The starting design is an antibody Fv set against a ParE-like toxin domain protein from a bacterial type II toxin-antitoxin system. Its heavy chain covers a helical stretch of the target and a neighboring strand, while its light chain meets a loop and an acidic patch. Every structure and binding effect described here is a computed prediction, and none has been measured.

Target sequence: MIVKQSGIFSRRVKKLHPAEKQALDDVVKVIIEDPAIGELKVGDLTGVQVYKYKHKAQQNLLAYRFVEEELILTLLALGSHENFYRDLKKQ

Starting design: VH: QVQLVQSGAEVKKPGASVKVSCKAFGYTFDYHSIHWVRQAPGQGLEWVGWIIPLTDITRYAQKFQGRVTMTRDTSISTAYMELSRLRSDDTAVYYCARRTFRGGRLDVSWGQGTMVTVSS VL: DIQMTQSPSSVSASVGDRVTIACQASQYIKNKLNWYQQRPGKAPQLLIYKASSLQSGVPSRFSGSGSGTDFTLTINSLQPEDFATYYCQQYYGQVFTFGGGTKLEIK

Folding the sequences together gives this model.
């Protein structure tokens, strides 16, 4: 499986504290083992999945796209605010 | 070798609760979903829900929402399904199953099943 | 939850026959469909995933087809060990669902 990161995702990860990054890395391992666990989005976000998780009582949203035929997982966005979906809709 | 070992048969009265355990061997428990599926005598398969052990995130079939709770203890690689306010139509064999889709190949490993009988 | 309608509920056939079993989803599920075989007294066993991919060790006489909402399991040249109950299951969303099952019986 090939794992890719969008520019938006990469910039967000660079700002994470080490513990937050470790929590994210563990969640990415869960998604790698079964990409189906994320909520499928519809409409403008068709083909995108979102996985919600908590770290120290803060809810995080992780958006990704899995192209099964190519075995490509693209990490699209990470956040906890309304702007997460707005930014995600921009691609 | 993946192995899932479930707790023994239970007999319960209507209104009680039951908690079935599923101990996992042969893989990293934290990273793979555990699904619960039941089958009433002579009936079809019914999906109850799943849990992700690492994150404690669960999803339940609408039918069981509000009566089922799935939990786990990662220190002993064990998942649990608790069903409350039992009634006679909850009589079934309850299976746990580990699901993984690694490398685009689906693998599903089943526990042996736990018979839960609800009778007055 | 996505409803899965399976037909027929039972079918009688002879060894050597070709049997088809249908499964219809209440909404689009792409190819996110499993087929399971269950023999009496046993846990289900995965036969097919992604609508058409055979699980390791499954004989080539089993095949699956379909996409979207309409799916078919076909067994070519039925063998004695194939008399069992067959279930489809969708895994498109976070909530999975099984079809009602098809009991395949010897004629």
């Amino acid at each position: 499986m090939i794992v890719k990161q969008s520019g938006i995702f990469s910039r967000r990860v660079k700002k994470l504290h080490p513990a937050e990054k470790q929590a994210l890395d563990d969640v990415v391992k869960v998604i790698i083992e079964d990409p189906a666990i994320g909520e499928l989005k519809v409409g403008d976000l068709t083909g995108v999945q979102v996985y919600k998780y908590k770290h120290k009582a803060q809810q995080n949203l992780l958006a990704y796209r899995f192209v099964e035929e190519e075995l490509i997982l693209t990490l699209l966005a990470l956040g906890s605010h309304e702007n997460f979906y707005r930014d995600l809709k921009k691609q | 070798q993946v192995q899932l070992v479930q707790s023994g048969a239970e007999v319960k009265k209507p209104g009680a609760s039951v908690k079935v355990s599923c101990k996992a061997f042969g893989y990293t428990f934290d990273y793979h979903s555990i699904h619960w599926v039941r089958q009433a005598p002579g009936q079809g398969l019914e999906w109850v829900g799943w849990i992700i052990p690492l994150t404690d995130i669960t999803r339940y079939a609408q039918k069981f929402q509000g009566r089922v709770t799935m939990t786990r203890d990662t220190s002993i690689s064990t998942a649990y399904m608790e069903l409350s306010r039992l009634r006679s139509d909850d009589t079934a064999v309850y299976y746990c199953a580990r699901r993984t889709f690694r490398g685009g190949r689906l693998d599903v490993s089943w526990g042996q099943g736990t018979m839960v009988t609800v009778s007055s | 939850d996505i409803q899965m309608t399976q037909s027929p509920s039972s079918v009688s056939a002879s060894v050597g026959d070709r049997v088809t079993i249908a499964c219809q989803a209440s909404q689009y599920i792409k190819n996110k469909l499993n087929w399971y075989q269950q023999r009496p007294g046993k846990a289900p066993q995965l036969l097919i995933y992604k609508a058409s991919s055979l699980q390791s060790g499954v004989p080539s006489r089993f095949s699956g087809s379909g996409s979207g909402t309409d799916f078919t399991l076909t067994i070519n040249s039925l063998q004695p060990e194939d008399f069992a109950t067959y279930y489809c299951q969708q895994y498109y969303g976070q909530v999975f669902t099984f079809g009602g099952g098809t009991k395949l019986e010897i004629k």

Binder residues carry the prefix H: or L: for the heavy or light chain, and target residues have no prefix. Numbering runs sequentially along each chain and follows no antibody scheme.

In CDR-H1, H:Tyr31 hydrogen-bonds to Asp26 and H:His32 to Glu33. CDR-H2 lays H:Ile52 and H:Leu54 against Val30, and H:Thr55 against Tyr51. CDR-H3 gathers H:Arg99, H:Phe101 and H:Arg102 around Glu33 and Asp34. Light-chain lysines pair with Glu68 and Glu69, and CDR-L3 follows the loop from Ile37 to Leu40. Each new design is made from, and compared with, the best one so far, called the incumbent.

The first design carries H:G104E, at a CDR-H3 glycine that only grazes Leu71. It is disfavored by the calculation, and the starting design remains the incumbent. The glutamate rests against Leu71 and some contacts form elsewhere, but H:His32 loses its hydrogen bond to Glu33 and H:Thr55 its packing against Tyr51. A carboxylate is probably a poor neighbor for leucine, and adding a side chain may also disturb the loop.

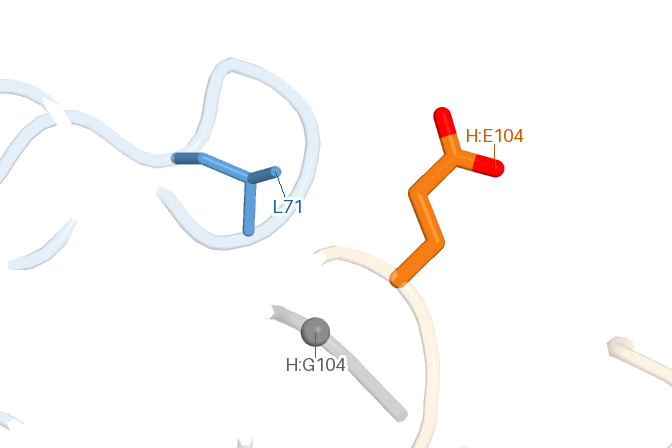
H:G104E is shown beside Leu71, with the old residue in gray, the new side chain in orange and the target's residues in blue. Dashes in these pictures mark polar contacts in a single prediction; the text follows the consensus of the predictions, so the two can differ.

The second design makes H:I57L in CDR-H2, where the isoleucine lightly brushes Tyr51 and Lys52. The calculation favors it, and it becomes the incumbent. The leucine settles against Tyr51, while H:Ile52 gains contact with Ile37 and H:Thr55 with Tyr53. Leucine is the same size as isoleucine but branches one carbon farther from the backbone, a shape that may let the whole loop sit closer to the target's aromatic rings.

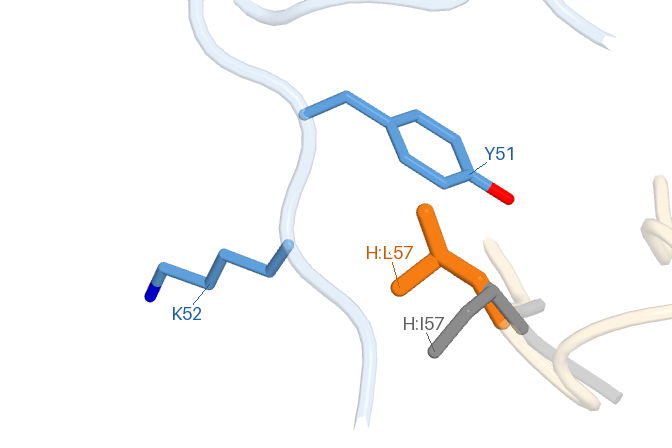
H:I57L is shown with Tyr51 and Lys52.

The third design, H:G104K, returns to the glycine at the edge of Leu71. It is strongly disfavored. The lysine reaches Leu71 and H:Thr100 gains hydrogen bonds to Glu33, but the H:His32 bond to Glu33 goes, as do CDR-H2 contacts with Val27 and Tyr53. Since both an acid and a base fare worse than glycine, the sign of the charge is unlikely to be the main problem. The position may need glycine's small size or backbone freedom.

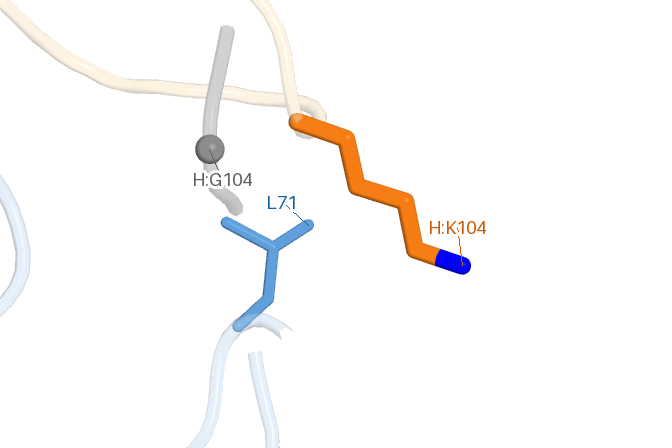
H:G104K is shown near Leu71, with the previous binder superimposed on the new pose.

In the fourth design, H:T55I replaces a threonine that hydrogen-bonds to Tyr51 and nestles against both Tyr51 and Tyr53. The calculation disfavors it by a wide margin. No reliable placement of the binder emerges, so the new contacts cannot be described. Isoleucine keeps the branched shape but trades the hydroxyl for a larger nonpolar group, which suggests that the hydrogen bond, the compact size or both are important.

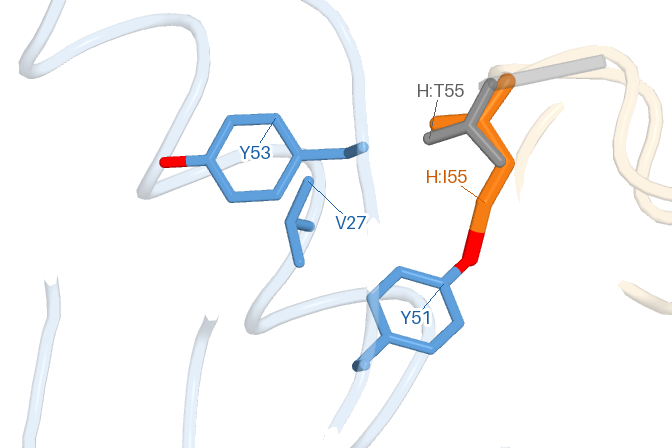
H:T55I is shown with Val27, Tyr51 and Tyr53.

The fifth design introduces H:Y31D. In the incumbent, this tyrosine hydrogen-bonds to Asp26 and lies along Asp26, Lys29 and Val30 on the helix. The mutation is strongly disfavored, and here too the binding pose is too uncertain to interpret. Aspartate cannot cover the surface that an aromatic ring does, and it would probably bring a negative charge close to Asp26.

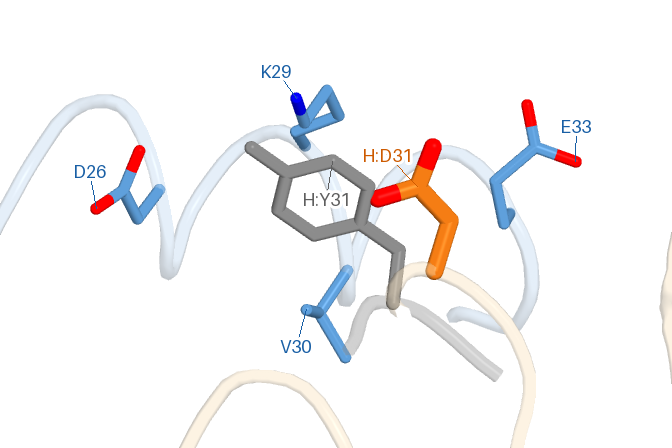
H:Y31D is shown with Asp26, Lys29, Val30 and Glu33.

The sixth design makes H:F101R, at a CDR-H3 phenylalanine that leans on Asp34 and shares a backbone-to-backbone hydrogen bond with Glu33. The calculation strongly disfavors the exchange. Arginine keeps that backbone bond and forms a salt bridge with Glu68. However, although other hydrogen bonds appear, Glu33 loses its bonds to H:His32 and to the backbone of H:Arg102, and H:Thr55 leaves Tyr53. The ring plausibly helps seat the loop in a way that a new ion pair cannot replace.

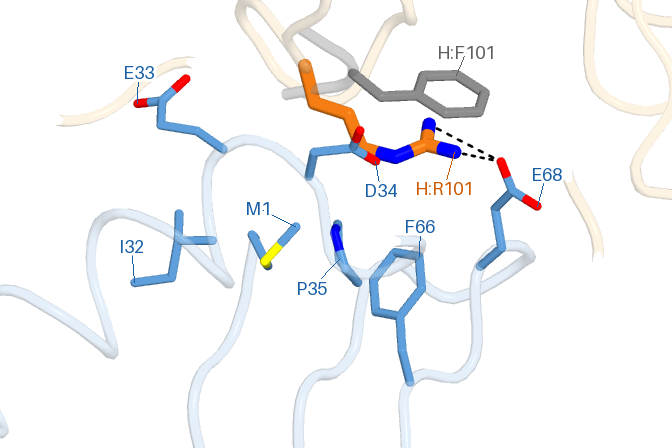
H:F101R is shown among target residues including Glu33, Asp34 and Glu68.

The seventh design reverses a charge with H:R102D. The arginine lies against Glu33, holding it through a salt bridge and a backbone hydrogen bond. This design is heavily disfavored. The aspartate makes no lasting contact with the target, and H:His32, H:Thr55 and H:Phe101 lose contacts too, even as H:Thr100 picks up bonds to Glu33. The likely cause is a lost ion pair compounded by repulsion from Glu33 and Asp34.

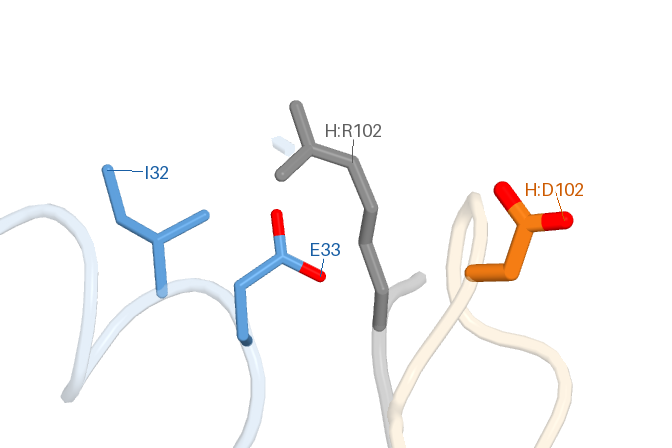
H:R102D is shown with Ile32 and Glu33.

The eighth design combines L:K32S and L:Q94L. The lysine forms a salt bridge with Glu68, while the glutamine hydrogen-bonds to the backbone of Ile37 and lies over Gly38 and Glu39. Together they are strongly disfavored by the calculation. The serine finds no stable partner, and the leucine touches Ile37 and Glu39 but has no polar group to keep the hydrogen bond. Heavy-chain bonds to Glu33 are also lost. Each mutation removes a polar interaction, so either or both could be responsible.

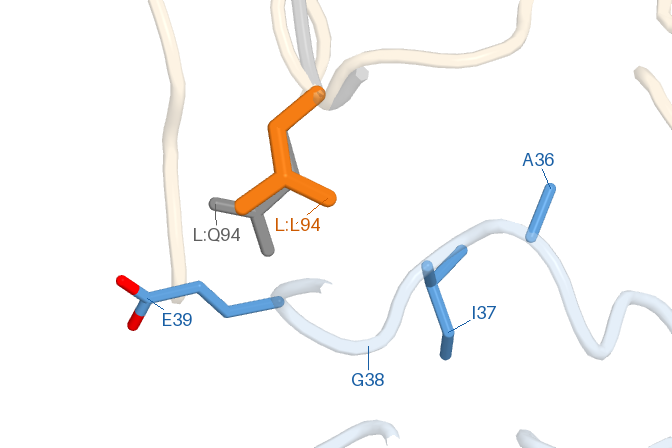
L:Q94L is shown with Ala36, Ile37, Gly38 and Glu39.

The ninth design, H:L57F, enlarges the leucine that rests against Tyr51. The calculation has no clear preference, so leucine stays. Phenylalanine contacts the same tyrosine, and H:Trp50 comes into contact with Ile37. The site apparently has room for a ring but gains little from the extra bulk.

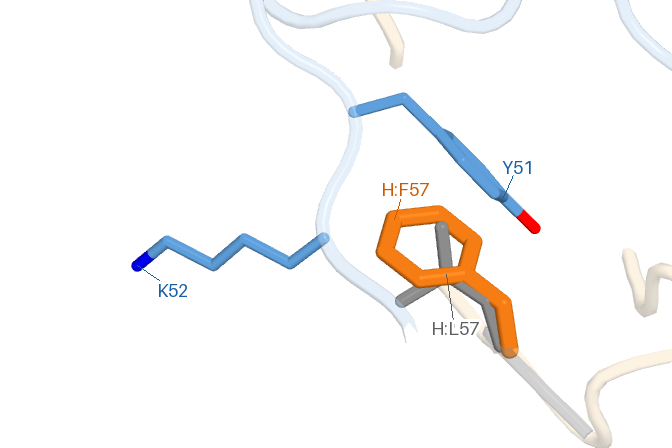
H:L57F is shown with Tyr51 and Lys52.

The tenth design makes L:N31S in CDR-L1, where the asparagine has only a glancing contact with Glu68. It is neither favored nor disfavored, and is not carried forward. The serine has no persistent target contact, and H:Trp50 again meets Ile37. Exchanging small polar residues at the rim probably matters little because little was held there.

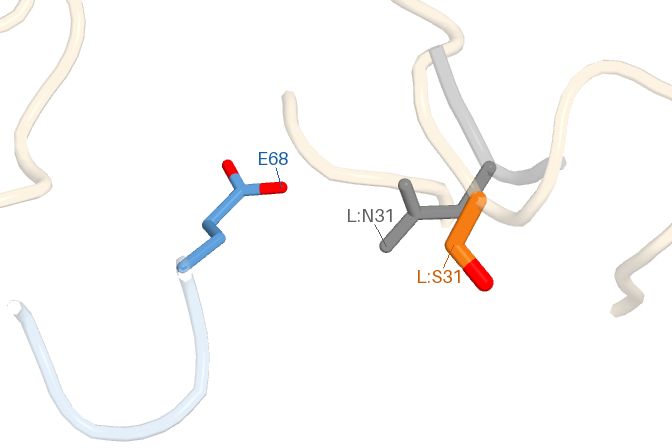
L:N31S is shown with Glu68.

The eleventh design pairs H:T55Q with L:Q94K. It replaces the threonine that bonds to Tyr51 and touches Tyr53, along with the glutamine that bonds to the Ile37 backbone. The calculation disfavors the pair. H:Gln55 now contacts Val27 and L:Lys94 contacts Glu39, and neither keeps the original hydrogen bond. H:Ile52 gains Tyr51, but H:Leu54 loses Val27 and H:Arg102 its backbone bond to Glu33. The two effects cannot be separated, though the contacts suggest that a polar replacement also needs suitable length and geometry.

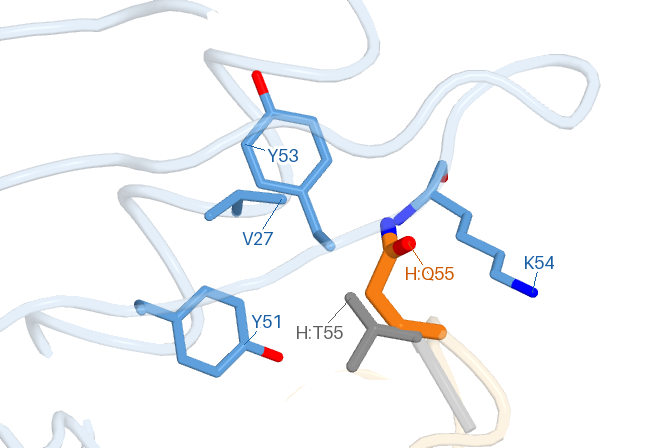
H:T55Q is shown with Val27, Tyr51, Tyr53 and Lys54.

The twelfth design combines L:K30S and L:G93N. The lysine forms a salt bridge with Glu69, and the glycine scarcely reaches Ala36. This pair is favored by the calculation, and both mutations join H:I57L in the incumbent. The serine gives up the salt bridge, while the asparagine lies against Leu40 and hydrogen-bonds to its backbone. The new hold on the loop may outweigh an ion pair that contributed little, but neither mutation is tested alone, so the credit belongs to the pair.

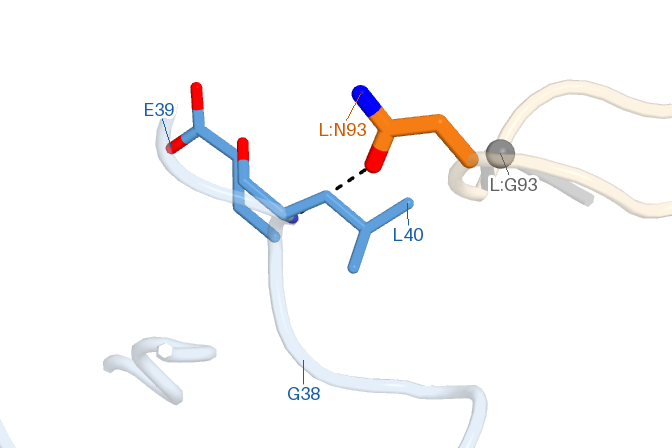
L:G93N is shown with Gly38, Glu39 and Leu40.

The thirteenth design applies H:R99H to the arginine that forms a salt bridge with Asp34. It is disfavored by a large margin. Histidine keeps no steady hold on the target, and H:Arg102 loses its packing and backbone bond with Glu33, although H:Thr100 gains a bond there. Being shorter and mostly uncharged, histidine is a poor substitute in an ion pair that may also help position the rest of CDR-H3.

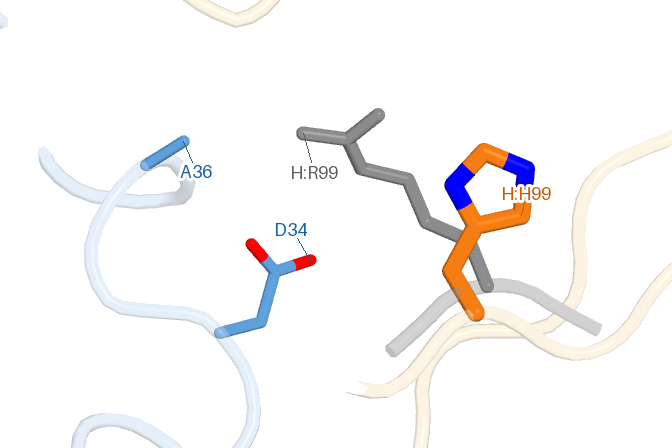
H:R99H is shown with Asp34 and Ala36.

The fourteenth design makes L:Y92M, at a CDR-L3 tyrosine that sits against Leu40. The calculation disfavors it, and tyrosine is retained. Methionine also touches Leu40 and nothing changes elsewhere, so the contacts do not explain the result. One possibility is that a rigid ring offers a better surface than a flexible chain.

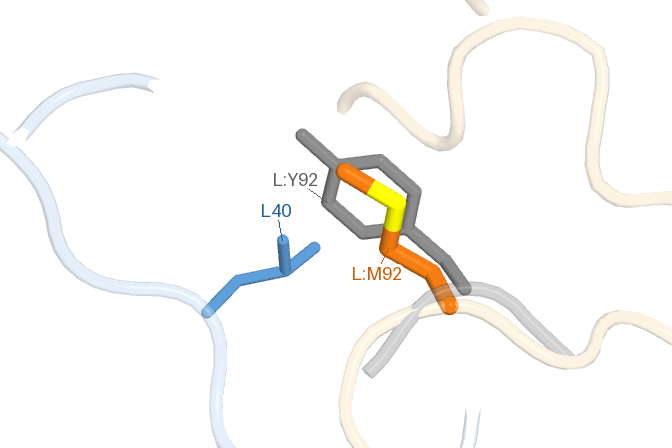
L:Y92M is shown with Leu40.

The fifteenth design introduces H:I52Q, where the isoleucine contacts the nonpolar side chains of Val30 and Ile37. It is favored by the calculation and becomes the incumbent. Glutamine keeps both neighbors, presumably through its methylene groups, and H:Trp50 gains contact with Ile37. That tryptophan contact also appears in designs that bring no improvement, and the amide shows no hydrogen bond to the target, so the reason for the gain remains unclear.

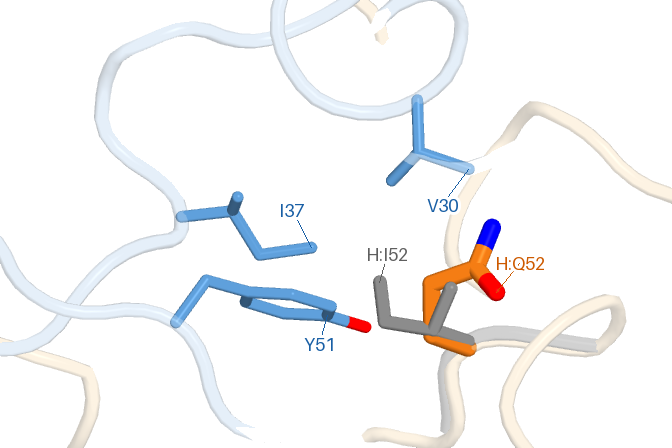
H:I52Q is shown with Val30, Ile37 and Tyr51.

This incumbent is the best design overall, carrying H:I52Q, H:I57L, L:K30S and L:G93N. The calculation strongly favors it over the starting design and predicts its interface with confidence.

Final design: VH: QVQLVQSGAEVKKPGASVKVSCKAFGYTFDYHSIHWVRQAPGQGLEWVGWIQPLTDLTRYAQKFQGRVTMTRDTSISTAYMELSRLRSDDTAVYYCARRTFRGGRLDVSWGQGTMVTVSS VL: DIQMTQSPSSVSASVGDRVTIACQASQYISNKLNWYQQRPGKAPQLLIYKASSLQSGVPSRFSGSGSGTDFTLTINSLQPEDFATYYCQQYYNQVFTFGGGTKLEIK

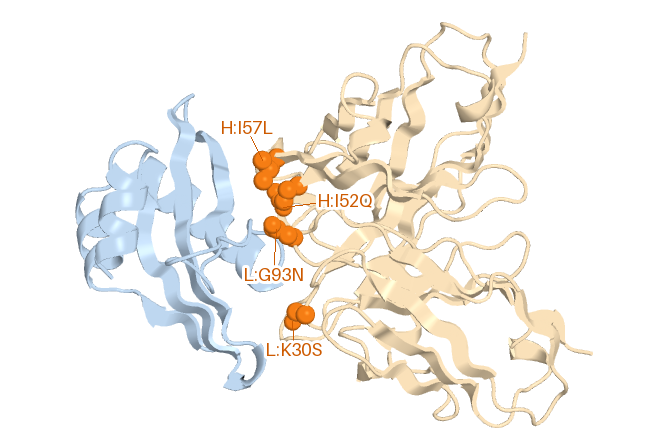
The whole final complex is shown with the target in pale blue, the binder in pale orange and the side chains that differ from the start as orange spheres.

The predictions favor a binder that meets the target's acidic Glu33 and Asp34 with long, positive side chains, H:Arg102 and H:Arg99, supported by the ring of H:Phe101 and with H:Gly104 left small. Along the helix, they prefer aromatic H:Tyr31 to an acid. Near Tyr51 and Tyr53, they favor the compact hydroxyl-bearing H:Thr55, together with leucine or phenylalanine at H:57. Over Val30 and Ile37, glutamine at H:52 is preferred to isoleucine.

On the light chain, the favored arrangement places H:Tyr31's aromatic counterpart, L:Tyr92, against Leu40, offers the amides of L:Asn93 and L:Gln94 to the target's loop backbone, and keeps L:Lys32 paired with Glu68. The evidence for those last three comes only from paired mutations. Serine is tolerated at L:31, and at L:30 when accompanied by L:Asn93. The changes to avoid, by these predictions, are removing the CDR-H3 arginines, placing acids opposite the acidic helix, putting long charged side chains at H:104, replacing the contacting aromatic rings, and trading a well-placed hydrogen bond for extra bulk.